# A nanobody at the surface of a YaeQ family protein

The target, a YaeQ family protein from Mycobacteriaceae: MKHADPQVLTIPPLTVARHPSETDERMVVRLLAFGLRAHRLSDVDGELAFGAGLSTPGVPDLRLADYTGRTLEWISVGQPDERAVGKAASQADQVLLFPFAAGVATWWRTVGPKVAGLPNLSVLQIPHAAVQQLAQAVDRRVSAQVMVMEGQVTMTVGGVDVSFTPDPLE

The starting nanobody: QVQLQESGGGLVQPGGSLRLSCAASGSFKFGSDVGWYRQVPGKERELVATISGNGKPRFADSARGRFTISRGNAKNTVYLQMNNLKPEDTAVYYCWSENPRVIYEDTWGQGTQVTVSS

Modelled complex:
Amino acid sequence: MKHADPQVLTIPPLTVARHPSETDERMVVRLLAFGLRAHRLSDVDGELAFGAGLSTPGVPDLRLADYTGRTLEWISVGQPDERAVGKAASQADQVLLFPFAAGVATWWRTVGPKVAGLPNLSVLQIPHAAVQQLAQAVDRRVSAQVMVMEGQVTMTVGGVDVSFTPDPLE
Amino acid sequence: QVQLQESGGGLVQPGGSLRLSCAASGSFKFGSDVGWYRQVPGKERELVATISGNGKPRFADSARGRFTISRGNAKNTVYLQMNNLKPEDTAVYYCWSENPRVIYEDTWGQGTQVTVSS
């Protein structure tokens, strides 16, 4: 396991194409989440896959599963309510949330106390300014790279590099 | 400064048992996924067992049925009970946890030697 090496993922253009109602911001954060979690495949015989639909209730945006079909990571981008979070936590070994919208603070103040007892939940805010910058560079067929070095994330989309540090919410 | 401290390693005969312990020290708290890896010199570290925040264990094929893993959340401790040990289990065993402040960055202990030899 190589802790010091940068993790770089080139995300293939689209079978993950934007859903008809999906904003560029949400698509960027889905790609980012893939890049941040793909390193788990070095330790897991399984698959990290995008979910089938943008707004399908009870379906993760990304799922890390082993080849027996056990959900190791349930990944959601955005700001789900406490019922959605609770369902995810009951069905997966880990739940990872990547909130990114301008209203994250208000959302977390409402939802956070209701999910604080879930021992398998991690919430990592992506700074909204970074998402806005990346979304401006996105097109219909996105090739992206995600590099992590010493806790700083650099995402490259359309030749544009944006660096930021995700913020854990507790 | 984050530290994980292993204990319980040693020399044991084939068929014997050992219990490894890992304690978090200082202000470190285990992340939602914790466990044990092992390494034989000249080879890469390999998974032995992990346990989720919900207490769901996962085992490498070589460990399944012989090892158990548990988590003492109140004491910030994780345990690996190893039964029916074989010479192939000889390795340095490392405690591992996700860094709770940076989820893609791992924290490792210093390692404890397990030697299974007649």

The site combined a charged helical stretch (target R37, R40 and D43), loops bearing R70, D93 and N120, and nonpolar surface around L36, L96, L124 and V148. The binder's CDR1 and CDR2 loops lay mainly against the target loops, while CDR3 reached the nonpolar residues. Numbering is sequential along each chain and follows no antibody scheme. All structures and binding effects were computed, not measured, and may be mistaken.

## Variant 1

Three edits, S to D at position 32, E to D at position 98 and Y to T at position 104, ranked far lower than the start. Binder S32 had rested against target N120, E98 had paired with target R37, and Y104 had covered target L36, V148 and V153. The variant could not be placed reliably, so the cause remained open.

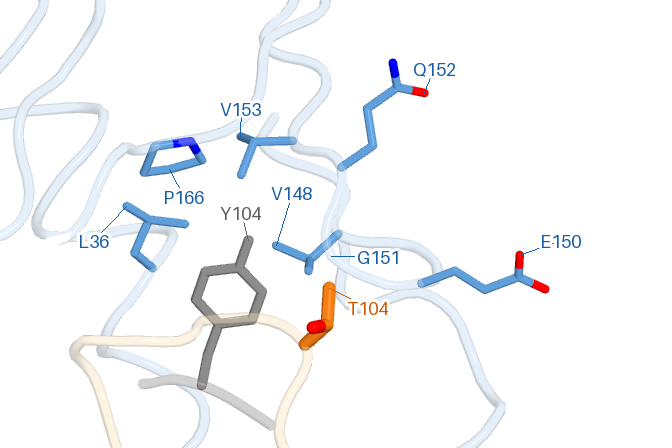
Y to T at position 104, laid onto the earlier pose, with the old side chain gray, the new one orange and target residues including L36, V148 and V153 blue. Dashes in these pictures mark polar contacts in a single prediction; some don't hold up in repeat predictions, and the text doesn't count them.

## Variant 2

Predicted affinity rose with S to A at position 52, K to R at position 56 and Y to G at position 104, making this the running best. In CDR2, A52 still lay against target D93, while R56 formed a salt bridge to it where lysine had only packed, despite the nearby positive charge of target R70. In CDR3, G104 gave up the tyrosine's packing and its hydrogen bond to the backbone of target G151. The salt bridge may have driven the gain, and the ring was evidently dispensable in this combination.

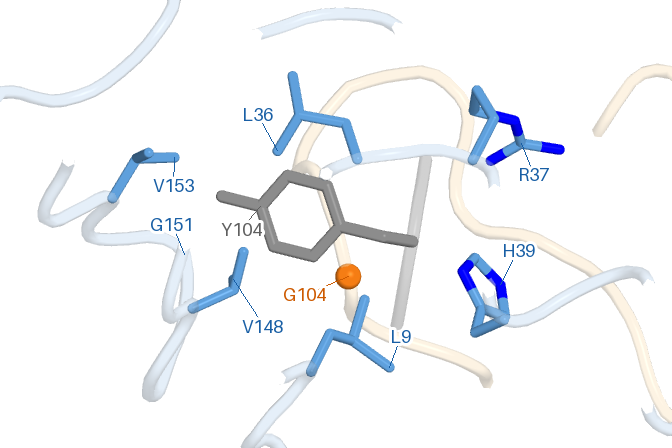
Y to G at position 104, with target L36, V148, G151 and V153.

## Variant 3

A single CDR1 edit, F to S at position 30, was computed to be favorable and was kept. The phenylalanine had found no stable partner, whereas serine settled against target P119. The binder shifted: its G31 backbone gained hydrogen bonds to target Q94 and P119, and its E98 to target H39, although its S32 lost packing. The smaller residue probably let the loop's backbone approach the target.

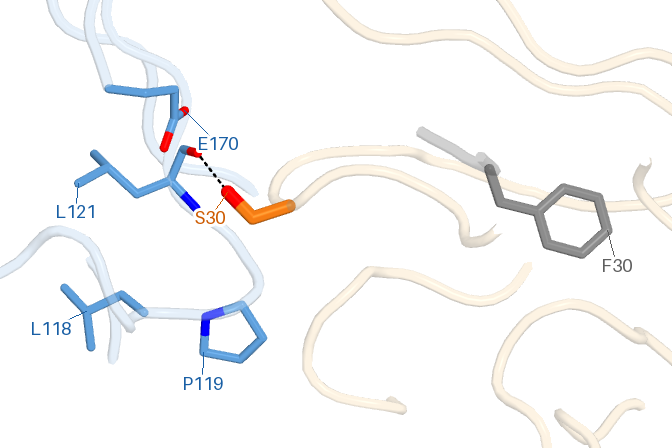
F to S at position 30, with the old binder laid onto the new pose near target L118, P119 and L121.

## Variant 4

Combining G to R at position 31, P to V at position 57 and R to K at position 101 was predicted to be strongly deleterious. No dependable complex emerged. Binder G31 and P57 had hydrogen-bonded to the target through their backbones, and binder R101 had formed a salt bridge with target E170. With all three CDRs altered, no single edit could be blamed.

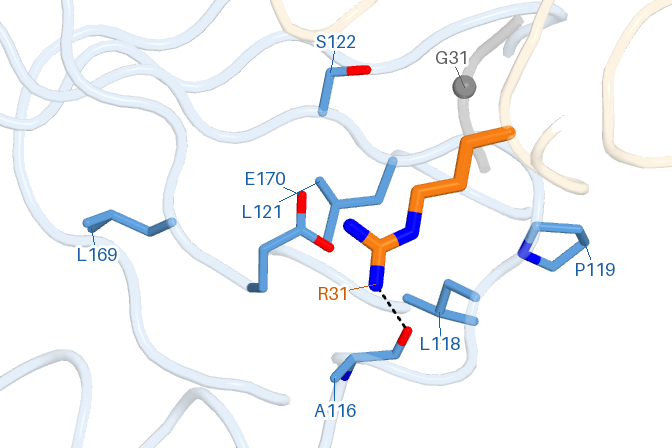
G to R at position 31, with target P119, L121 and E170.

## Variant 5

The variant with G to S at position 31, E to P at position 105 and D to S at position 106 ranked higher and became the running best. Binder S31 kept the backbone hydrogen bond to target Q94. In CDR3, P105 packed against target P6 and Q7, and S106 hydrogen-bonded to target D43, where the former acidic residues had made little contact. Removing negative charge near D43 may have helped. Elsewhere, binder D33 traded its salt bridge with target R40 for contact with Q94.

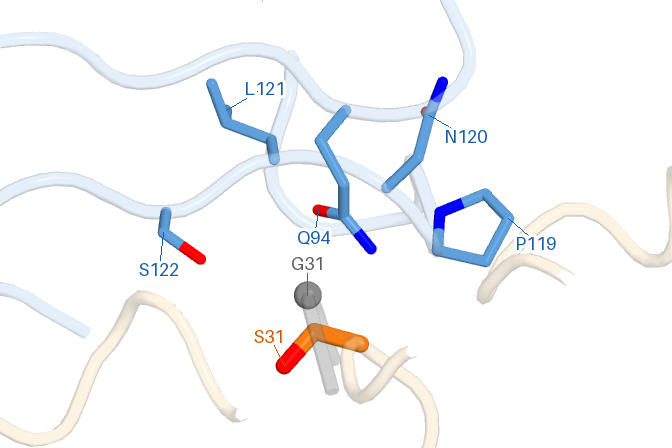
G to S at position 31, with target Q94, P119 and N120.

## Variant 6

Together, P to I at position 100 and I to E at position 103 were inferior by the score. Binder I100 still touched target L96, as proline had. Binder I103, however, had by now moved onto target L36 and V148, the patch once covered by the tyrosine, and glutamate merely grazed target G151 in a shifted pose. A carboxylate is costly to bury against nonpolar groups, which plausibly contributed.

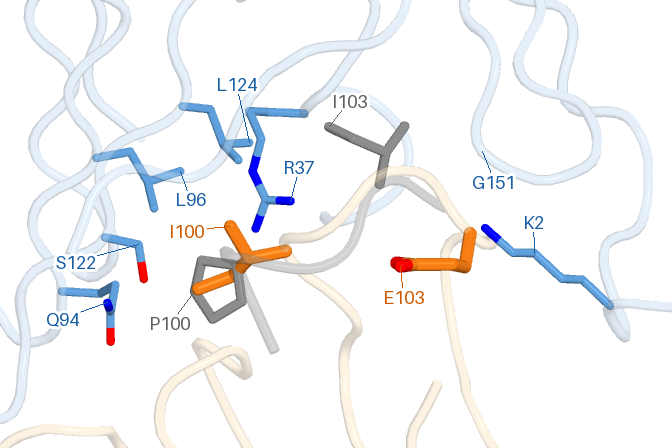
P to I at position 100 and I to E at position 103, with target L96, S122 and G151.

## Variant 7

With G to L at position 53, predicted affinity fell. This CDR2 glycine had only brushed target Q94 and P119, and leucine packed against P119. Meanwhile binder N54 lost its contact with target N120, and binder R101 switched its hydrogen bond from target L169 to L121. The added bulk seemingly disturbed more than it contributed.

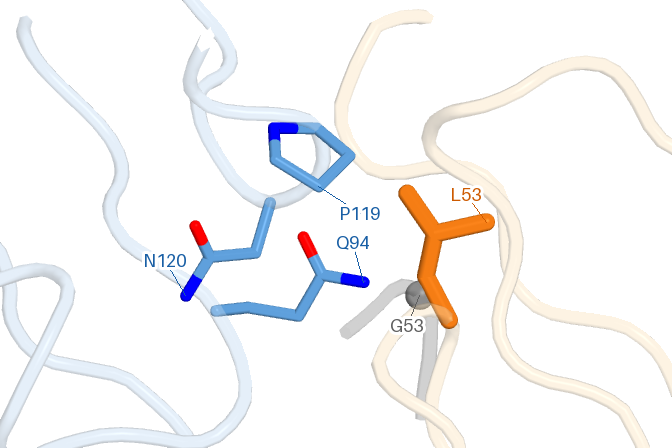
G to L at position 53, with target Q94, P119 and N120.

## Variant 8

The edits R to Q at position 58, I to F at position 103 and S to V at position 106 were computed to be highly unfavorable. Without a credible pose, only the earlier contacts offered clues. Glutamine could not reproduce the salt bridge from binder R58 to target D66, valine lacked the hydroxyl that had bonded to target D43, and phenylalanine may have fitted the nonpolar patch poorly.

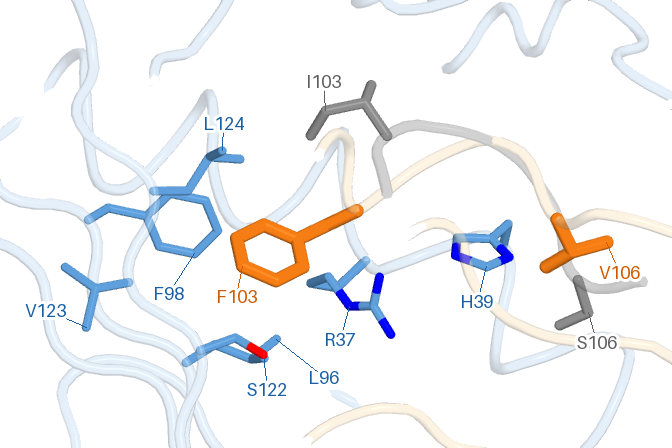
I to F at position 103 and S to V at position 106, with target R37, H39, L96 and L124.

## Variant 9

Changing S to T at position 31 was predicted to be neutral, and the running best retained serine. Both residues bonded to target Q94 through the backbone, which may explain why an extra methyl group mattered little. Binder R101 lost its hydrogen bond to target L169 without evident cost.

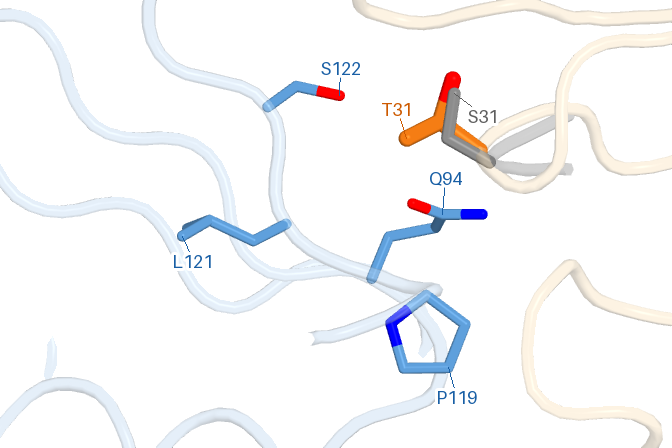
S to T at position 31, with target Q94 and P119.

## Variant 10

A CDR2 variant carrying G to S at position 53, N to P at position 54 and R to P at position 58 ranked far below the running best. Its placement was uncertain. Binder N54 had lain against target N120, and binder R58 had engaged target D66, R70 and L72. Proline restricts the backbone and removes its amide hydrogen, so the loop may have lost its shape along with those side chains.

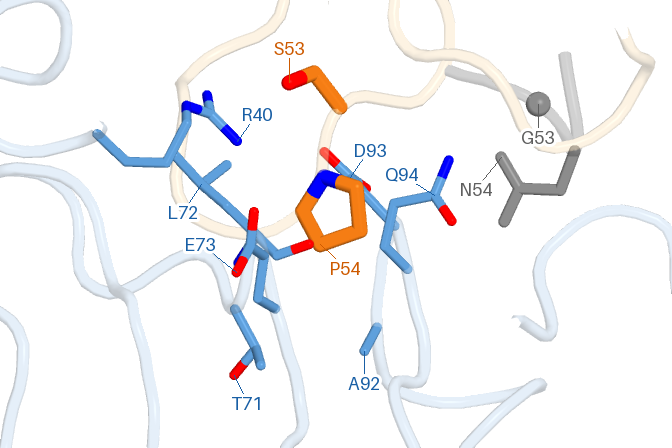
N to P at position 54 and G to S at position 53, laid onto the earlier pose near target A92, D93 and Q94.

## Variant 11

Predicted affinity fell sharply with N to W at position 54, W to Y at position 96 and V to L at position 102. Binder W96 had packed against target R40 and hydrogen-bonded to D43, whereas binder V102 had no consistent partner. Losing that indole or crowding target N120 with a new one could have been responsible, but no trustworthy pose distinguished the possibilities.

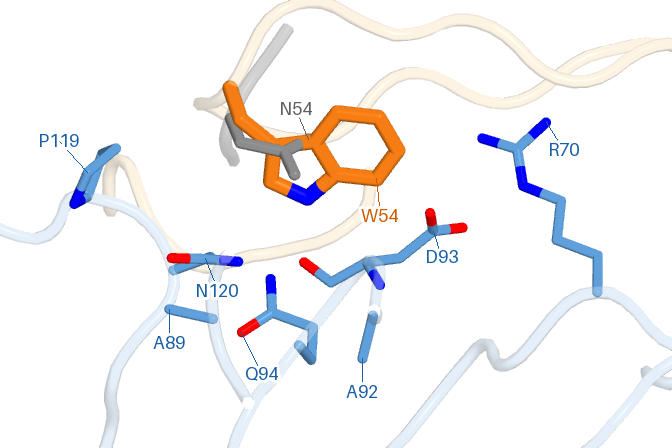
N to W at position 54, laid onto the earlier pose near target A89, D93 and N120.

## Variant 12

The combination of S to Y at position 32, N to L at position 54 and I to Q at position 103 was far inferior by the score. It yielded no well-defined complex. Binder S32 had scarcely reached target Q94, but the other edits replaced residues that packed against the target. A polar glutamine facing target L36 and V148 was one plausible liability, and losing the asparagine beside target N120 was another.

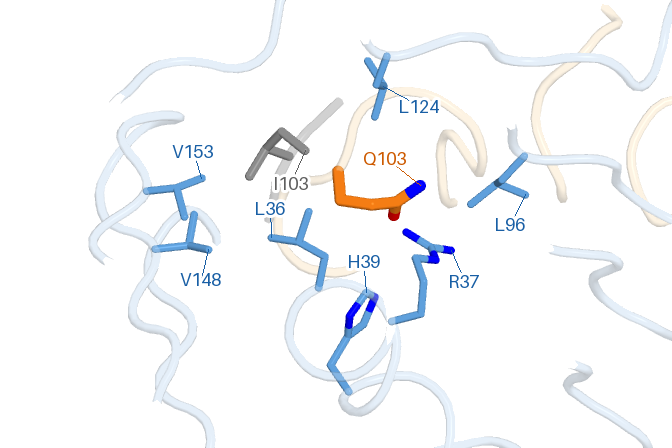
I to Q at position 103, laid onto the earlier pose near target L36, V148 and V153.

## Variant 13

Introducing R to W at position 56, P to A at position 105 and S to R at position 106 was predicted to be severely deleterious. Binder W56 lay against target R70 but could not form the salt bridge to D93, and binder A105 lost the packing on target P6 and Q7. Binder R106 paired with target D43, yet brought positive charge close to target R40, while framework Y37 lost its hold on D43. The new contacts apparently did not repay these losses.

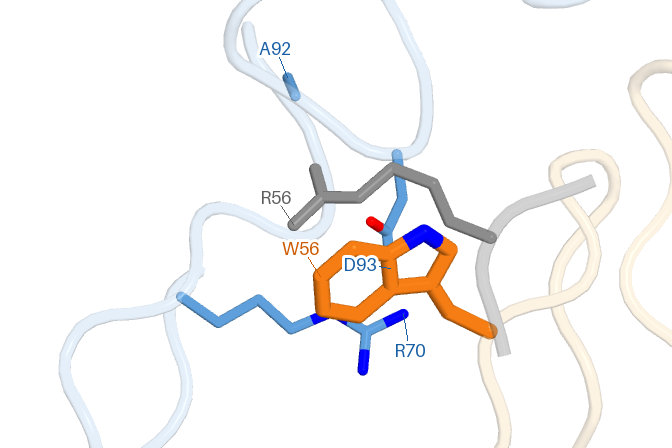
R to W at position 56, with target R70, A92 and D93.

## Variant 14

The pair D to V at position 33 and E to D at position 98 was predicted to be beneficial, and both were carried forward. Binder V33 packed against target Q94 without the aspartate's hydrogen bond, perhaps sparing the cost of burying a charge. Binder D98 preserved the glutamate's contacts with target R37, H39 and R40, though it lay near the like charge of E73. Binder S30 and S31 regained contact with target P119, while S106 lost its bond to target D43. The same edit at position 98 had appeared in variant 1, suggesting that its companions or context caused that decline.

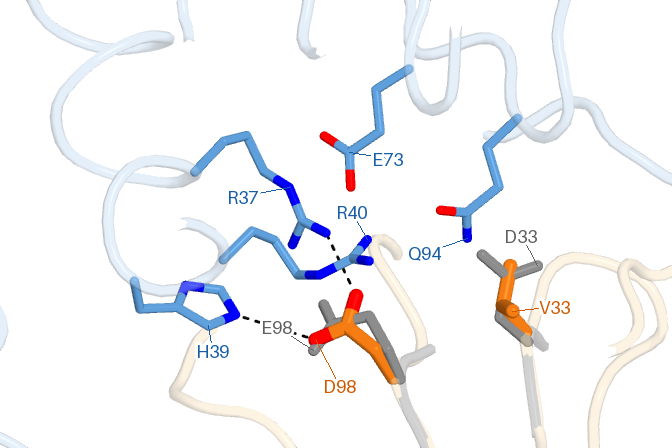
E to D at position 98 and D to V at position 33, with target R37, H39, R40, E73 and Q94.

## Variant 15

On its own, R to Y at position 56 ranked lower and was not kept. Tyrosine only skimmed target R70 and D93, and the backbone of binder P57 lost its hydrogen bond to R70. Binder R58 took up a salt bridge with target D93, apparently without compensating. As in variant 13, an aromatic ring seemed a poor substitute for arginine here.

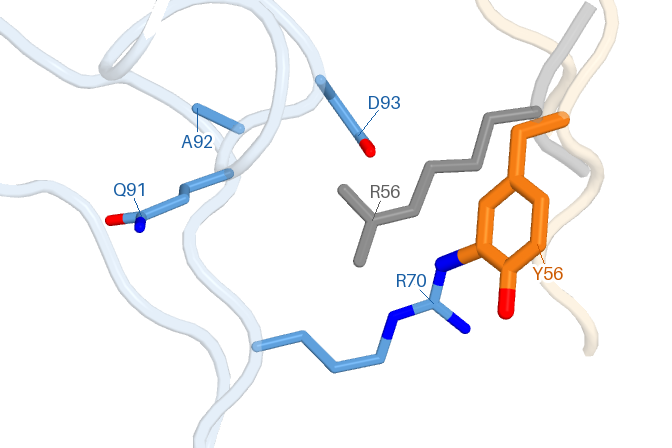
R to Y at position 56, with target R70 and D93.

## The final design

Variant 14 was the best overall, ranking far higher than the start with a confidently predicted interface.

Its sequence: QVQLQESGGGLVQPGGSLRLSCAASGSFKSSSVVGWYRQVPGKERELVATIAGNGRPRFADSARGRFTISRGNAKNTVYLQMNNLKPEDTAVYYCWSDNPRVIGPSTWGQGTQVTVSS

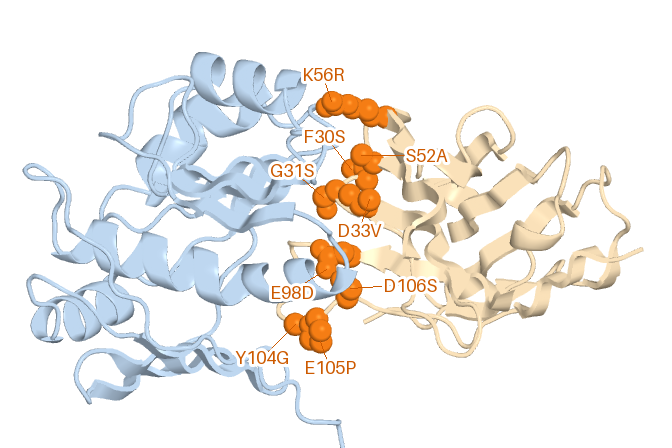
The final complex, with the target pale blue, the binder pale orange and side chains that differ from the start as orange spheres.

## What the predictions favored

In CDR1, the predictions favored serine over phenylalanine at position 30 and accepted serine or threonine at 31, whose backbone bonded to target Q94. Valine at 33 packed against the same residue, although its benefit was never isolated. In CDR2, they favored arginine at 56 for target D93 and glycine at 53, alongside the retained N54, P57 and R58.

In CDR3, the preferred design placed an acid at 98 against target R37 and H39, tryptophan at 96 against R40, arginine at 101 against E170, and isoleucine at 103 on the L36 and V148 patch. Prolines at 100 and 105 added packing, and position 104 needed no ring.

The clearest things to avoid were bulk at position 53 and an aromatic replacement at 56. Polar residues at 103 and replacements at 54 or 58 also appeared unfavorable, though only ever in combination with other edits.